# Antibody Fv variants against a RelE/StbE family toxin

The antibody covers a loop, neighbouring strands and the edge of a helix on its target, a bacterial type II toxin-antitoxin mRNA interferase of the RelE/StbE family.

Target: MVETPRFRRMFRKHVRRDPALRVRIEQTLHLMSEDAFAPSLATHKLSGDLFGLLACSCGYDCRIISTIEVDDVAQQEVVLLLSIGTHEEVY

Starting Fv: VH: QVQLVQSGAEVKKPGASVKVSCKASGYDLTKSSIHWVRQAPGQGLEWMGYIISSLGLAKYNEKFKGKATMTSDTSASTAYMELSSLRSDDTAVYYCARLHGYTVSFGYWGQGTTVTVSS VL: DIVMTQSPSTLSASVGDRVTITCKASQSISKHLAWYQQKPGKAPKLLISDASSLLSGVPSRFSGSGSGTEFTLTISSLQPDDFATYFCQQGYQLPLTFGQGTKLEIK

Modelled complex:
Amino acid sequence: MVETPRFRRMFRKHVRRDPALRVRIEQTLHLMSEDAFAPSLATHKLSGDLFGLLACSCGYDCRIISTIEVDDVAQQEVVLLLSIGTHEEVY
Amino acid sequence: QVQLVQSGAEVKKPGASVKVSCKASGYDLTKSSIHWVRQAPGQGLEWMGYIISSLGLAKYNEKFKGKATMTSDTSASTAYMELSSLRSDDTAVYYCARLHGYTVSFGYWGQGTTVTVSS
Amino acid sequence: DIVMTQSPSTLSASVGDRVTITCKASQSISKHLAWYQQKPGKAPKLLISDASSLLSGVPSRFSGSGSGTEFTLTISSLQPDDFATYFCQQGYQLPLTFGQGTKLEIK
Repeated sequence: MVETPRFRRMFRKHVRRDPALRVRIEQTLHLMSEDAFAPSLATHKLSGDLFGLLACSCGYDCRIISTIEVDDVAQQEVVLLLSIGTHEEVY
Repeated sequence: QVQLVQSGAEVKKPGASVKVSCKASGYDLTKSSIHWVRQAPGQGLEWMGYIISSLGLAKYNEKFKGKATMTSDTSASTAYMELSSLRSDDTAVYYCARLHGYTVSFGYWGQGTTVTVSS
Repeated sequence: DIVMTQSPSTLSASVGDRVTITCKASQSISKHLAWYQQKPGKAPKLLISDASSLLSGVPSRFSGSGSGTEFTLTISSLQPDDFATYFCQQGYQLPLTFGQGTKLEIK
């Protein structure tokens, strides 16, 4: 998985606001690294202006926005982490 | 009223670049995506890609990777598409477009920018 | 890529006729299909989203139907303003793709 600067900023902001979420978010990220479509993630495709992107759950009112890109050098799919936060923050 | 107003027609030589602008009004560009669609003379419509301004993310039709670069300037409410290394088969009308509501269909279109590439 | 195939390529008809244009997808796209009208020198105009949802301001003589792989656009009583080229477009997956168009001509 690859983190964007926006994802890192929003992660720090979200955890600072609610430090109890750090462990849950880190557990979610670990599960995503094994299977981005594991059932407990509730991964789904987004519609509208975010069409082509994915969202998964990292807890109550916690969402991770991602996309799958192909690394041309490695010829492998990579999960790109784009944003994290509440429904209002990410949508 | 939602409006998309594009820059004027361009005539270029092979090997040059062109940057087409698409100025949005009547809505907040930071909360939407802008799509680009081309139409070669006498041909159908081809989707080229889009930019999501809030994320600074562009996604491209594979056919146009390396050819097109899509950016936005939210302070100017303007999206841009740059075409590099122009060839004669890049001659087309280029449209910017915005989605209708939450559908993946284009409810709003710019007037089109004709790009002509000739020696 | 999902290939969108329209038929017929050209349709000749008279004012008052009922016309039907067909669009076929190379795989299921559920109901994620749009119909556009385009006149020479103009941008396309969205008529129908999600296979059957008529946009505000579009005359009720236009209707759409279908799901999965086969879709139709119907004009119940053709008017002079309806002579144009019509495109379908799938909004199911990237890259977004259009049909090749149907030119509706006056007979």

Numbering is sequential along each chain. The target loop, S47 to L53, offers backbone groups, an acidic D49 and an aromatic F51. The strands present T67, E69, L80 and L82, and the helix carries R6 and R9. Every structure and outcome here is computed, and none is measured. Each candidate is built on, and compared with, the best design so far, the incumbent.

1. Heavy-chain K59Q is a poorer predicted binder and is dropped. The CDR-H2 lysine hydrogen-bonds to target T67 and forms a salt bridge with target E69. The variant cannot be placed reliably, but glutamine has no charge to offer that glutamate, which plausibly explains the loss.

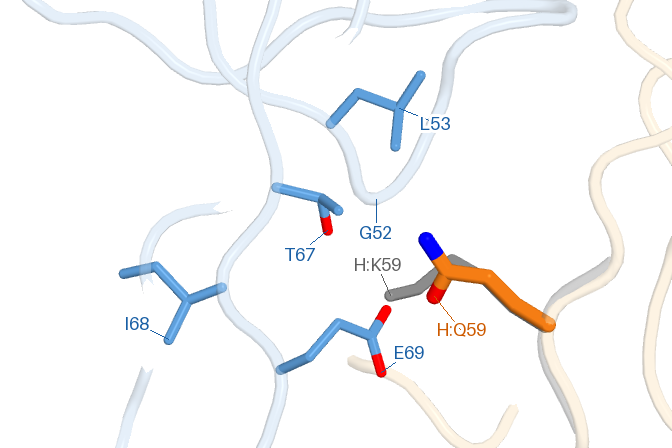
Heavy-chain K59Q laid onto the incumbent's pose near target T67 and E69, with the old side chain gray, the new one orange and target residues blue. Dashes in these pictures mark polar contacts in a single prediction; some don't hold up in repeat predictions, and the text doesn't count them.

2. Heavy-chain Y50H leaves predicted binding about level, so the tyrosine stays. Both CDR-H2 side chains hydrogen-bond to the backbone of target F51, and the smaller polar ring seems an adequate substitute.

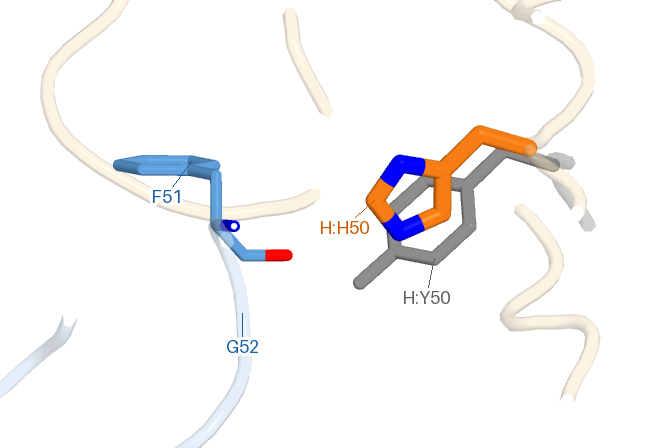
Heavy-chain Y50H beside target F51 and G52.

3. Heavy-chain K59Y/L99N is a large predicted loss. It removes both the lysine that pairs with target E69 and the CDR-H3 leucine that rests against target G48. Losing charge and nonpolar packing together could be costly, but no dependable pose emerges and the effects cannot be separated.

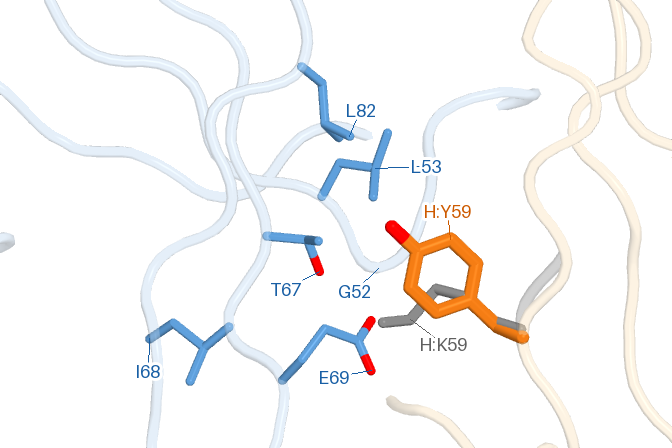
Heavy-chain K59Y laid onto the incumbent's pose near target L53, T67 and E69.

4. Heavy-chain V104T with light-chain Q93F makes no appreciable difference to predicted binding, and neither is kept. In CDR-H3, threonine lies against target F51 as the similarly shaped valine does. The CDR-L3 residue only grazes that ring, whether it is glutamine or phenylalanine.

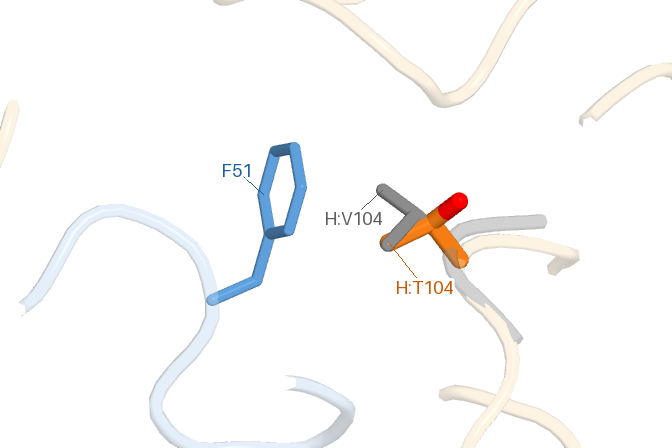
Heavy-chain V104T beside target F51.

5. Heavy-chain S33R is expected to be a much weaker binder. This CDR-H1 serine sits against target D49, hydrogen-bonding to it through both backbone and side chain. The variant's pose is uncertain, but arginine is probably too long for so close a fit, despite its complementary charge.

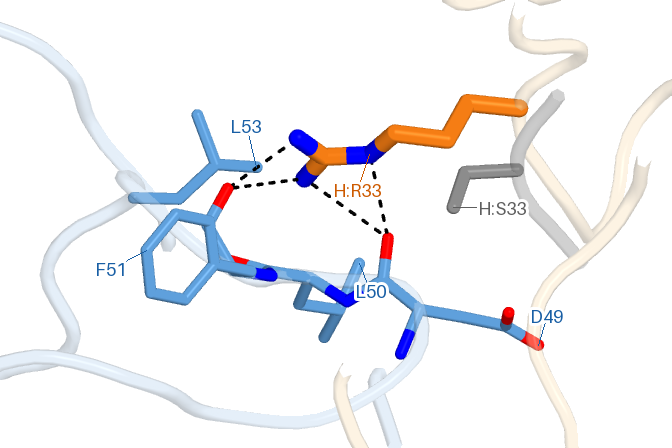
Heavy-chain S33R with target D49, L50 and F51.

6. Heavy-chain S33N/S54Q is a far poorer predicted binder. In the incumbent, heavy-chain S33 holds target D49, while heavy-chain S54 in CDR-H2 only brushes target R6. Disturbing the aspartate contact seems the likelier cause, although the changes come together and yield no trustworthy pose.

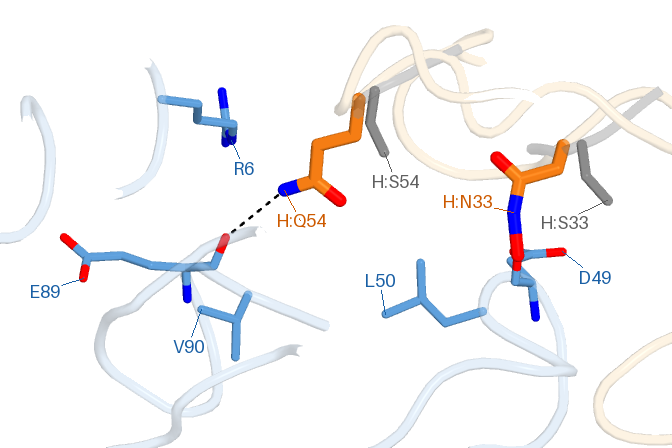
Heavy-chain S33N/S54Q with target R6, D49 and L50.

7. Heavy-chain G56E/V104P is a predicted gain and becomes the incumbent. Neither glycine nor glutamate at this CDR-H2 position makes a lasting target contact, and proline meets target F51 as valine does. The contacts therefore do not explain the gain. Both changes restrict the backbone, so steadier loops are one possibility.

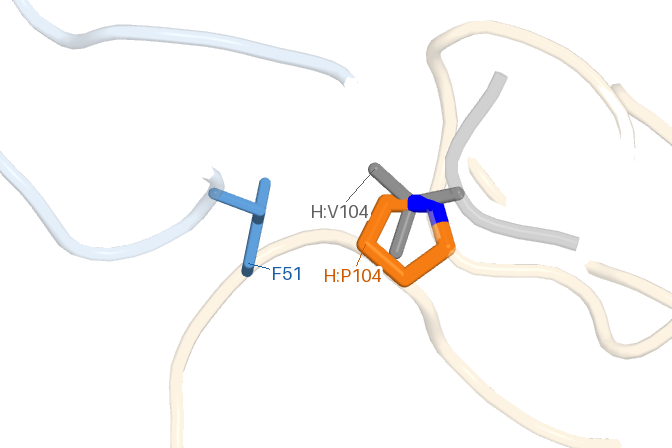
Heavy-chain V104P beside target F51.

8. With heavy-chain Y50V/S54E, predicted binding is essentially unchanged, and the incumbent stands. Valine gives up the hydrogen bond to the target F51 backbone. Glutamate keeps the backbone hydrogen bond that serine now makes to target R6 and adds a salt bridge. Elsewhere, heavy-chain R98 pairs with target D49, while some CDR-H2 packing against target L50 and L53 disappears. These gains and losses may cancel.

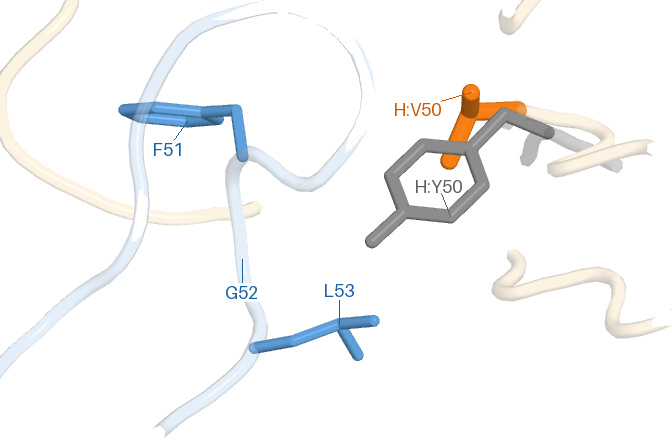
Heavy-chain Y50V near target F51, G52 and L53.

9. Heavy-chain L57F is a better predicted binder and is carried forward. The CDR-H2 leucine touches target L53 and L82, and phenylalanine keeps both while reaching target T67 and L80. The broader ring appears to cover this largely nonpolar patch more fully. Salt bridges also form from heavy-chain E56 to target R9 and from heavy-chain K65 to target E69.

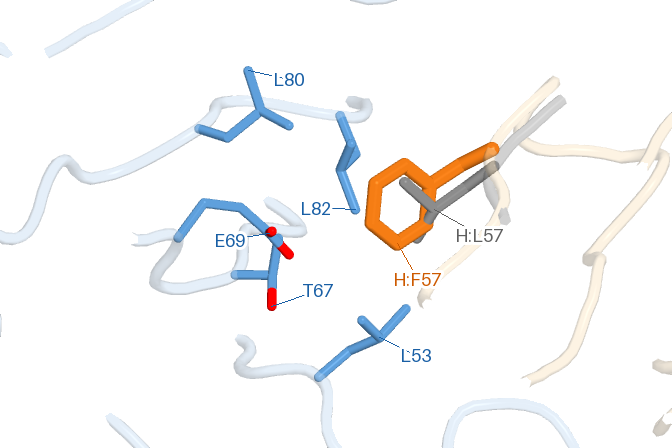
Heavy-chain L57F among target L53, T67, L80 and L82.

10. Heavy-chain S32H/Y102E is expected to be a stronger binder and takes over as incumbent. In CDR-H1, serine scarcely reaches target D49, whereas histidine lies against it and forms a hydrogen bond. In CDR-H3, glutamate preserves the backbone-to-backbone bond with target G48, trading tyrosine's packing there for a hydrogen bond to target S47. Either new polar contact with the loop could account for the gain.

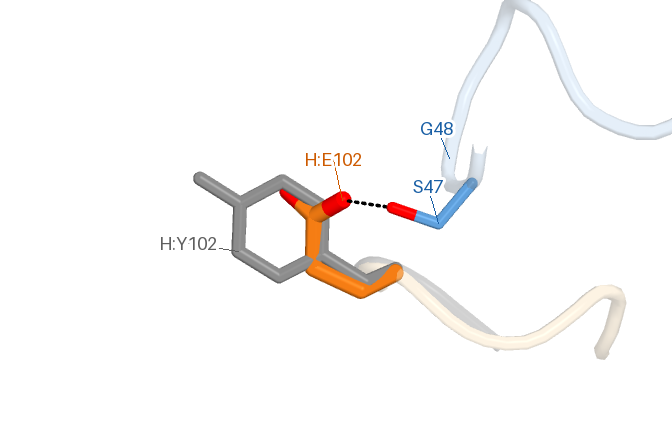
Heavy-chain Y102E beside target S47 and G48.

11. Heavy-chain E56R/P104L gives a predicted loss. Arginine breaks the salt bridge with target R9 and puts a like charge in its place, while leucine still meets target F51. Some packing appears elsewhere, but heavy-chain I52 leaves target L53 and heavy-chain K59 loses its hydrogen bonds to target T67 and I68. The charge reversal is a plausible cause, though it is not isolated.

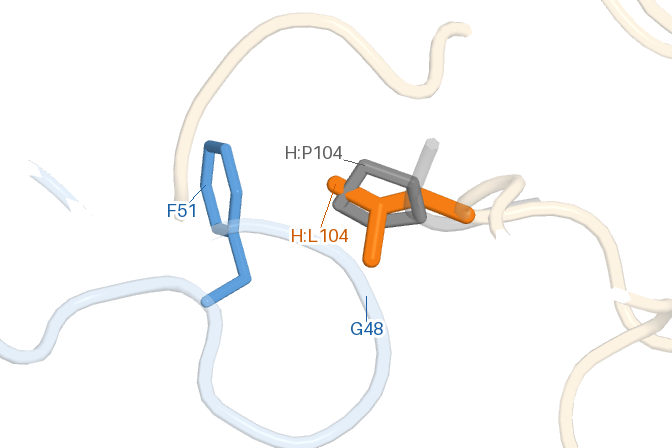
Heavy-chain P104L near target G48 and F51.

12. Heavy-chain I34M/F106L is neutral for predicted binding and is not retained. These positions, in CDR-H1 and CDR-H3 respectively, make no persistent target contact before or after. Exchanging one hydrophobic side chain for another appears tolerable here.

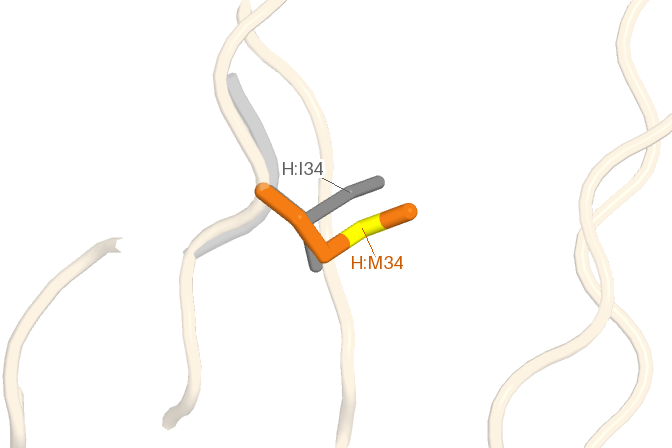
Heavy-chain I34M, with no target residue close enough to draw.

13. Heavy-chain I52R/P104Y is a much poorer predicted binder. The CDR-H2 isoleucine spans target L50 and L53, but arginine keeps only the first and brings charge to a nonpolar spot. Tyrosine retains target F51 and adds contacts with target S47 and the G48 backbone, yet heavy-chain E102 loses its hydrogen bonds to those same residues. Either bulky replacement may be upsetting the fit.

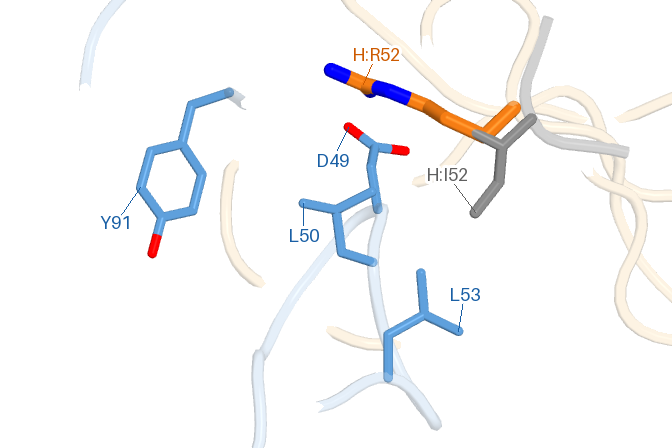
Heavy-chain I52R with target D49, L50 and L53.

14. Heavy-chain S33R, now on the current incumbent, brings a large predicted loss. Arginine keeps the backbone bond to target D49 and reaches the target backbone from D49 to F51, but serine's side-chain bond is gone. Heavy-chain Y50, F57 and K59 also lose contacts with target F51, L53 and T67, respectively. The long side chain seems to be accommodated at its neighbours' expense.

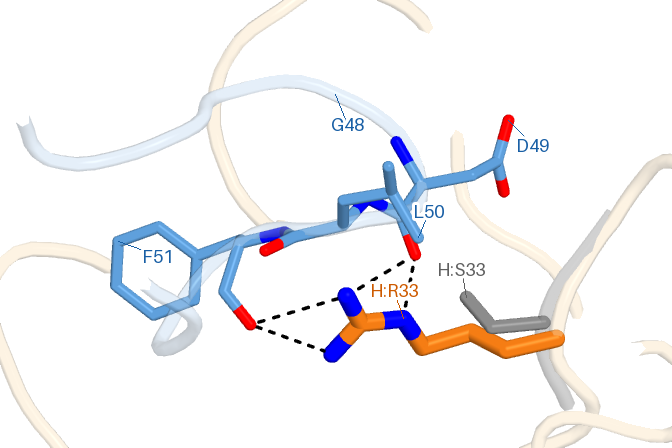
Heavy-chain S33R beside target G48, D49, L50 and F51.

15. Heavy-chain E102Y with light-chain L94D is expected to be a far weaker binder. The glutamate that bonds to target S47 is removed, as is the CDR-L3 leucine lying against target F51 and G52, and no reliable pose results. Earlier incumbents carry this tyrosine, so a charged aspartate beside the target's aromatic ring is the stronger suspect, though it is not tested alone.

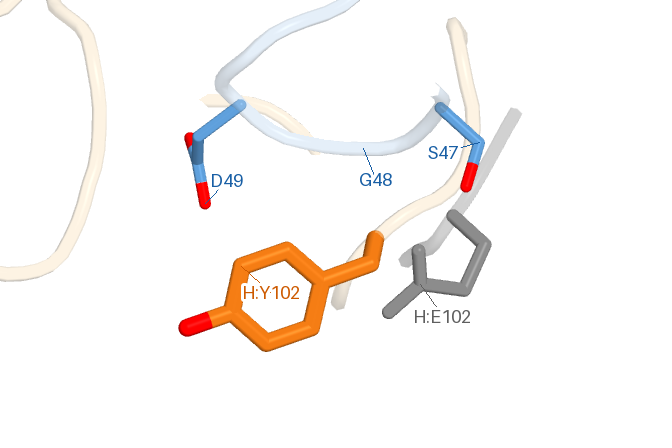
Heavy-chain E102Y laid onto the incumbent's pose near target S47, G48 and D49.

16. Heavy-chain E56Q/E102T is a poorer predicted binder and is set aside. Glutamine loses the salt bridge to target R9. Threonine keeps the backbone bond to target G48 but lacks the hydrogen bond to target S47. One or both glutamates evidently contribute, presumably through these side-chain contacts.

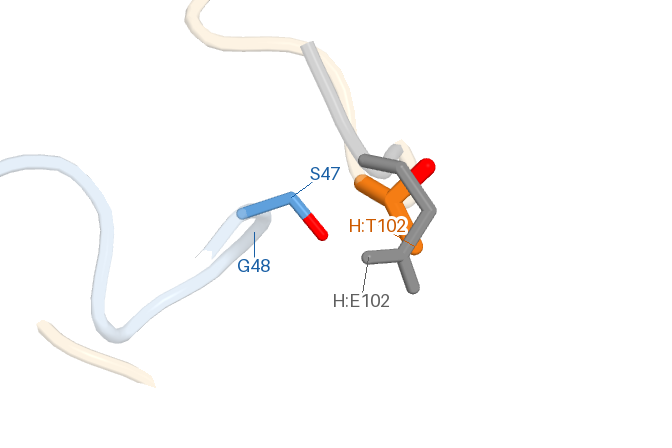
Heavy-chain E102T beside target S47 and G48.

The best design overall is candidate 10, which carries heavy-chain S32H/G56E/L57F/Y102E/V104P. It is a far better predicted binder than the start, and its interface is modelled with confidence.

Final Fv: VH: QVQLVQSGAEVKKPGASVKVSCKASGYDLTKHSIHWVRQAPGQGLEWMGYIISSLEFAKYNEKFKGKATMTSDTSASTAYMELSSLRSDDTAVYYCARLHGETPSFGYWGQGTTVTVSS VL: DIVMTQSPSTLSASVGDRVTITCKASQSISKHLAWYQQKPGKAPKLLISDASSLLSGVPSRFSGSGSGTEFTLTISSLQPDDFATYFCQQGYQLPLTFGQGTKLEIK

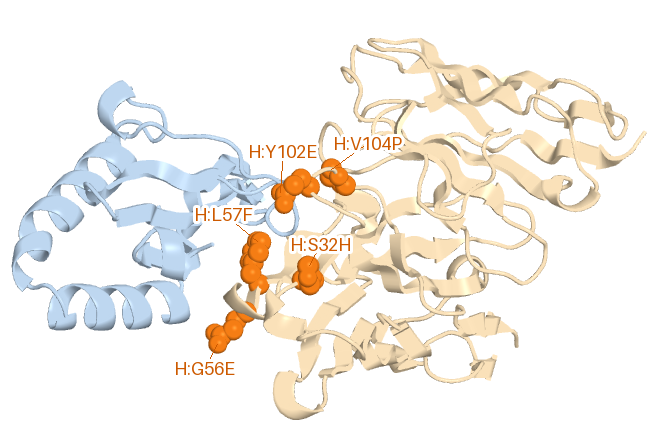
The whole final complex, with the target pale blue, the binder pale orange and side chains that differ from the start as orange spheres.

The predictions favor a close polar grip on the target loop: a small serine at heavy-chain 33 and histidine at heavy-chain 32 for target D49, and glutamate at heavy-chain 102 for target S47 and G48. Nonpolar residues surround that grip, with heavy-chain I52 on target L50 and L53, heavy-chain L99 on target G48, and heavy-chain P104 and light-chain L94 on target F51. Heavy-chain 50 is more forgiving.

Beyond the loop, they favor an aromatic ring at heavy-chain 57 over target L80 and L82, a positive charge at heavy-chain 59 for target E69, and a negative one at heavy-chain 56 for target R9. Single changes support the preferences at heavy-chain 33, 57 and 59, while the others are inferred from paired changes. The predictions argue against enlarging heavy-chain 33, removing the complementary charges, or putting charge at heavy-chain 52 or light-chain 94.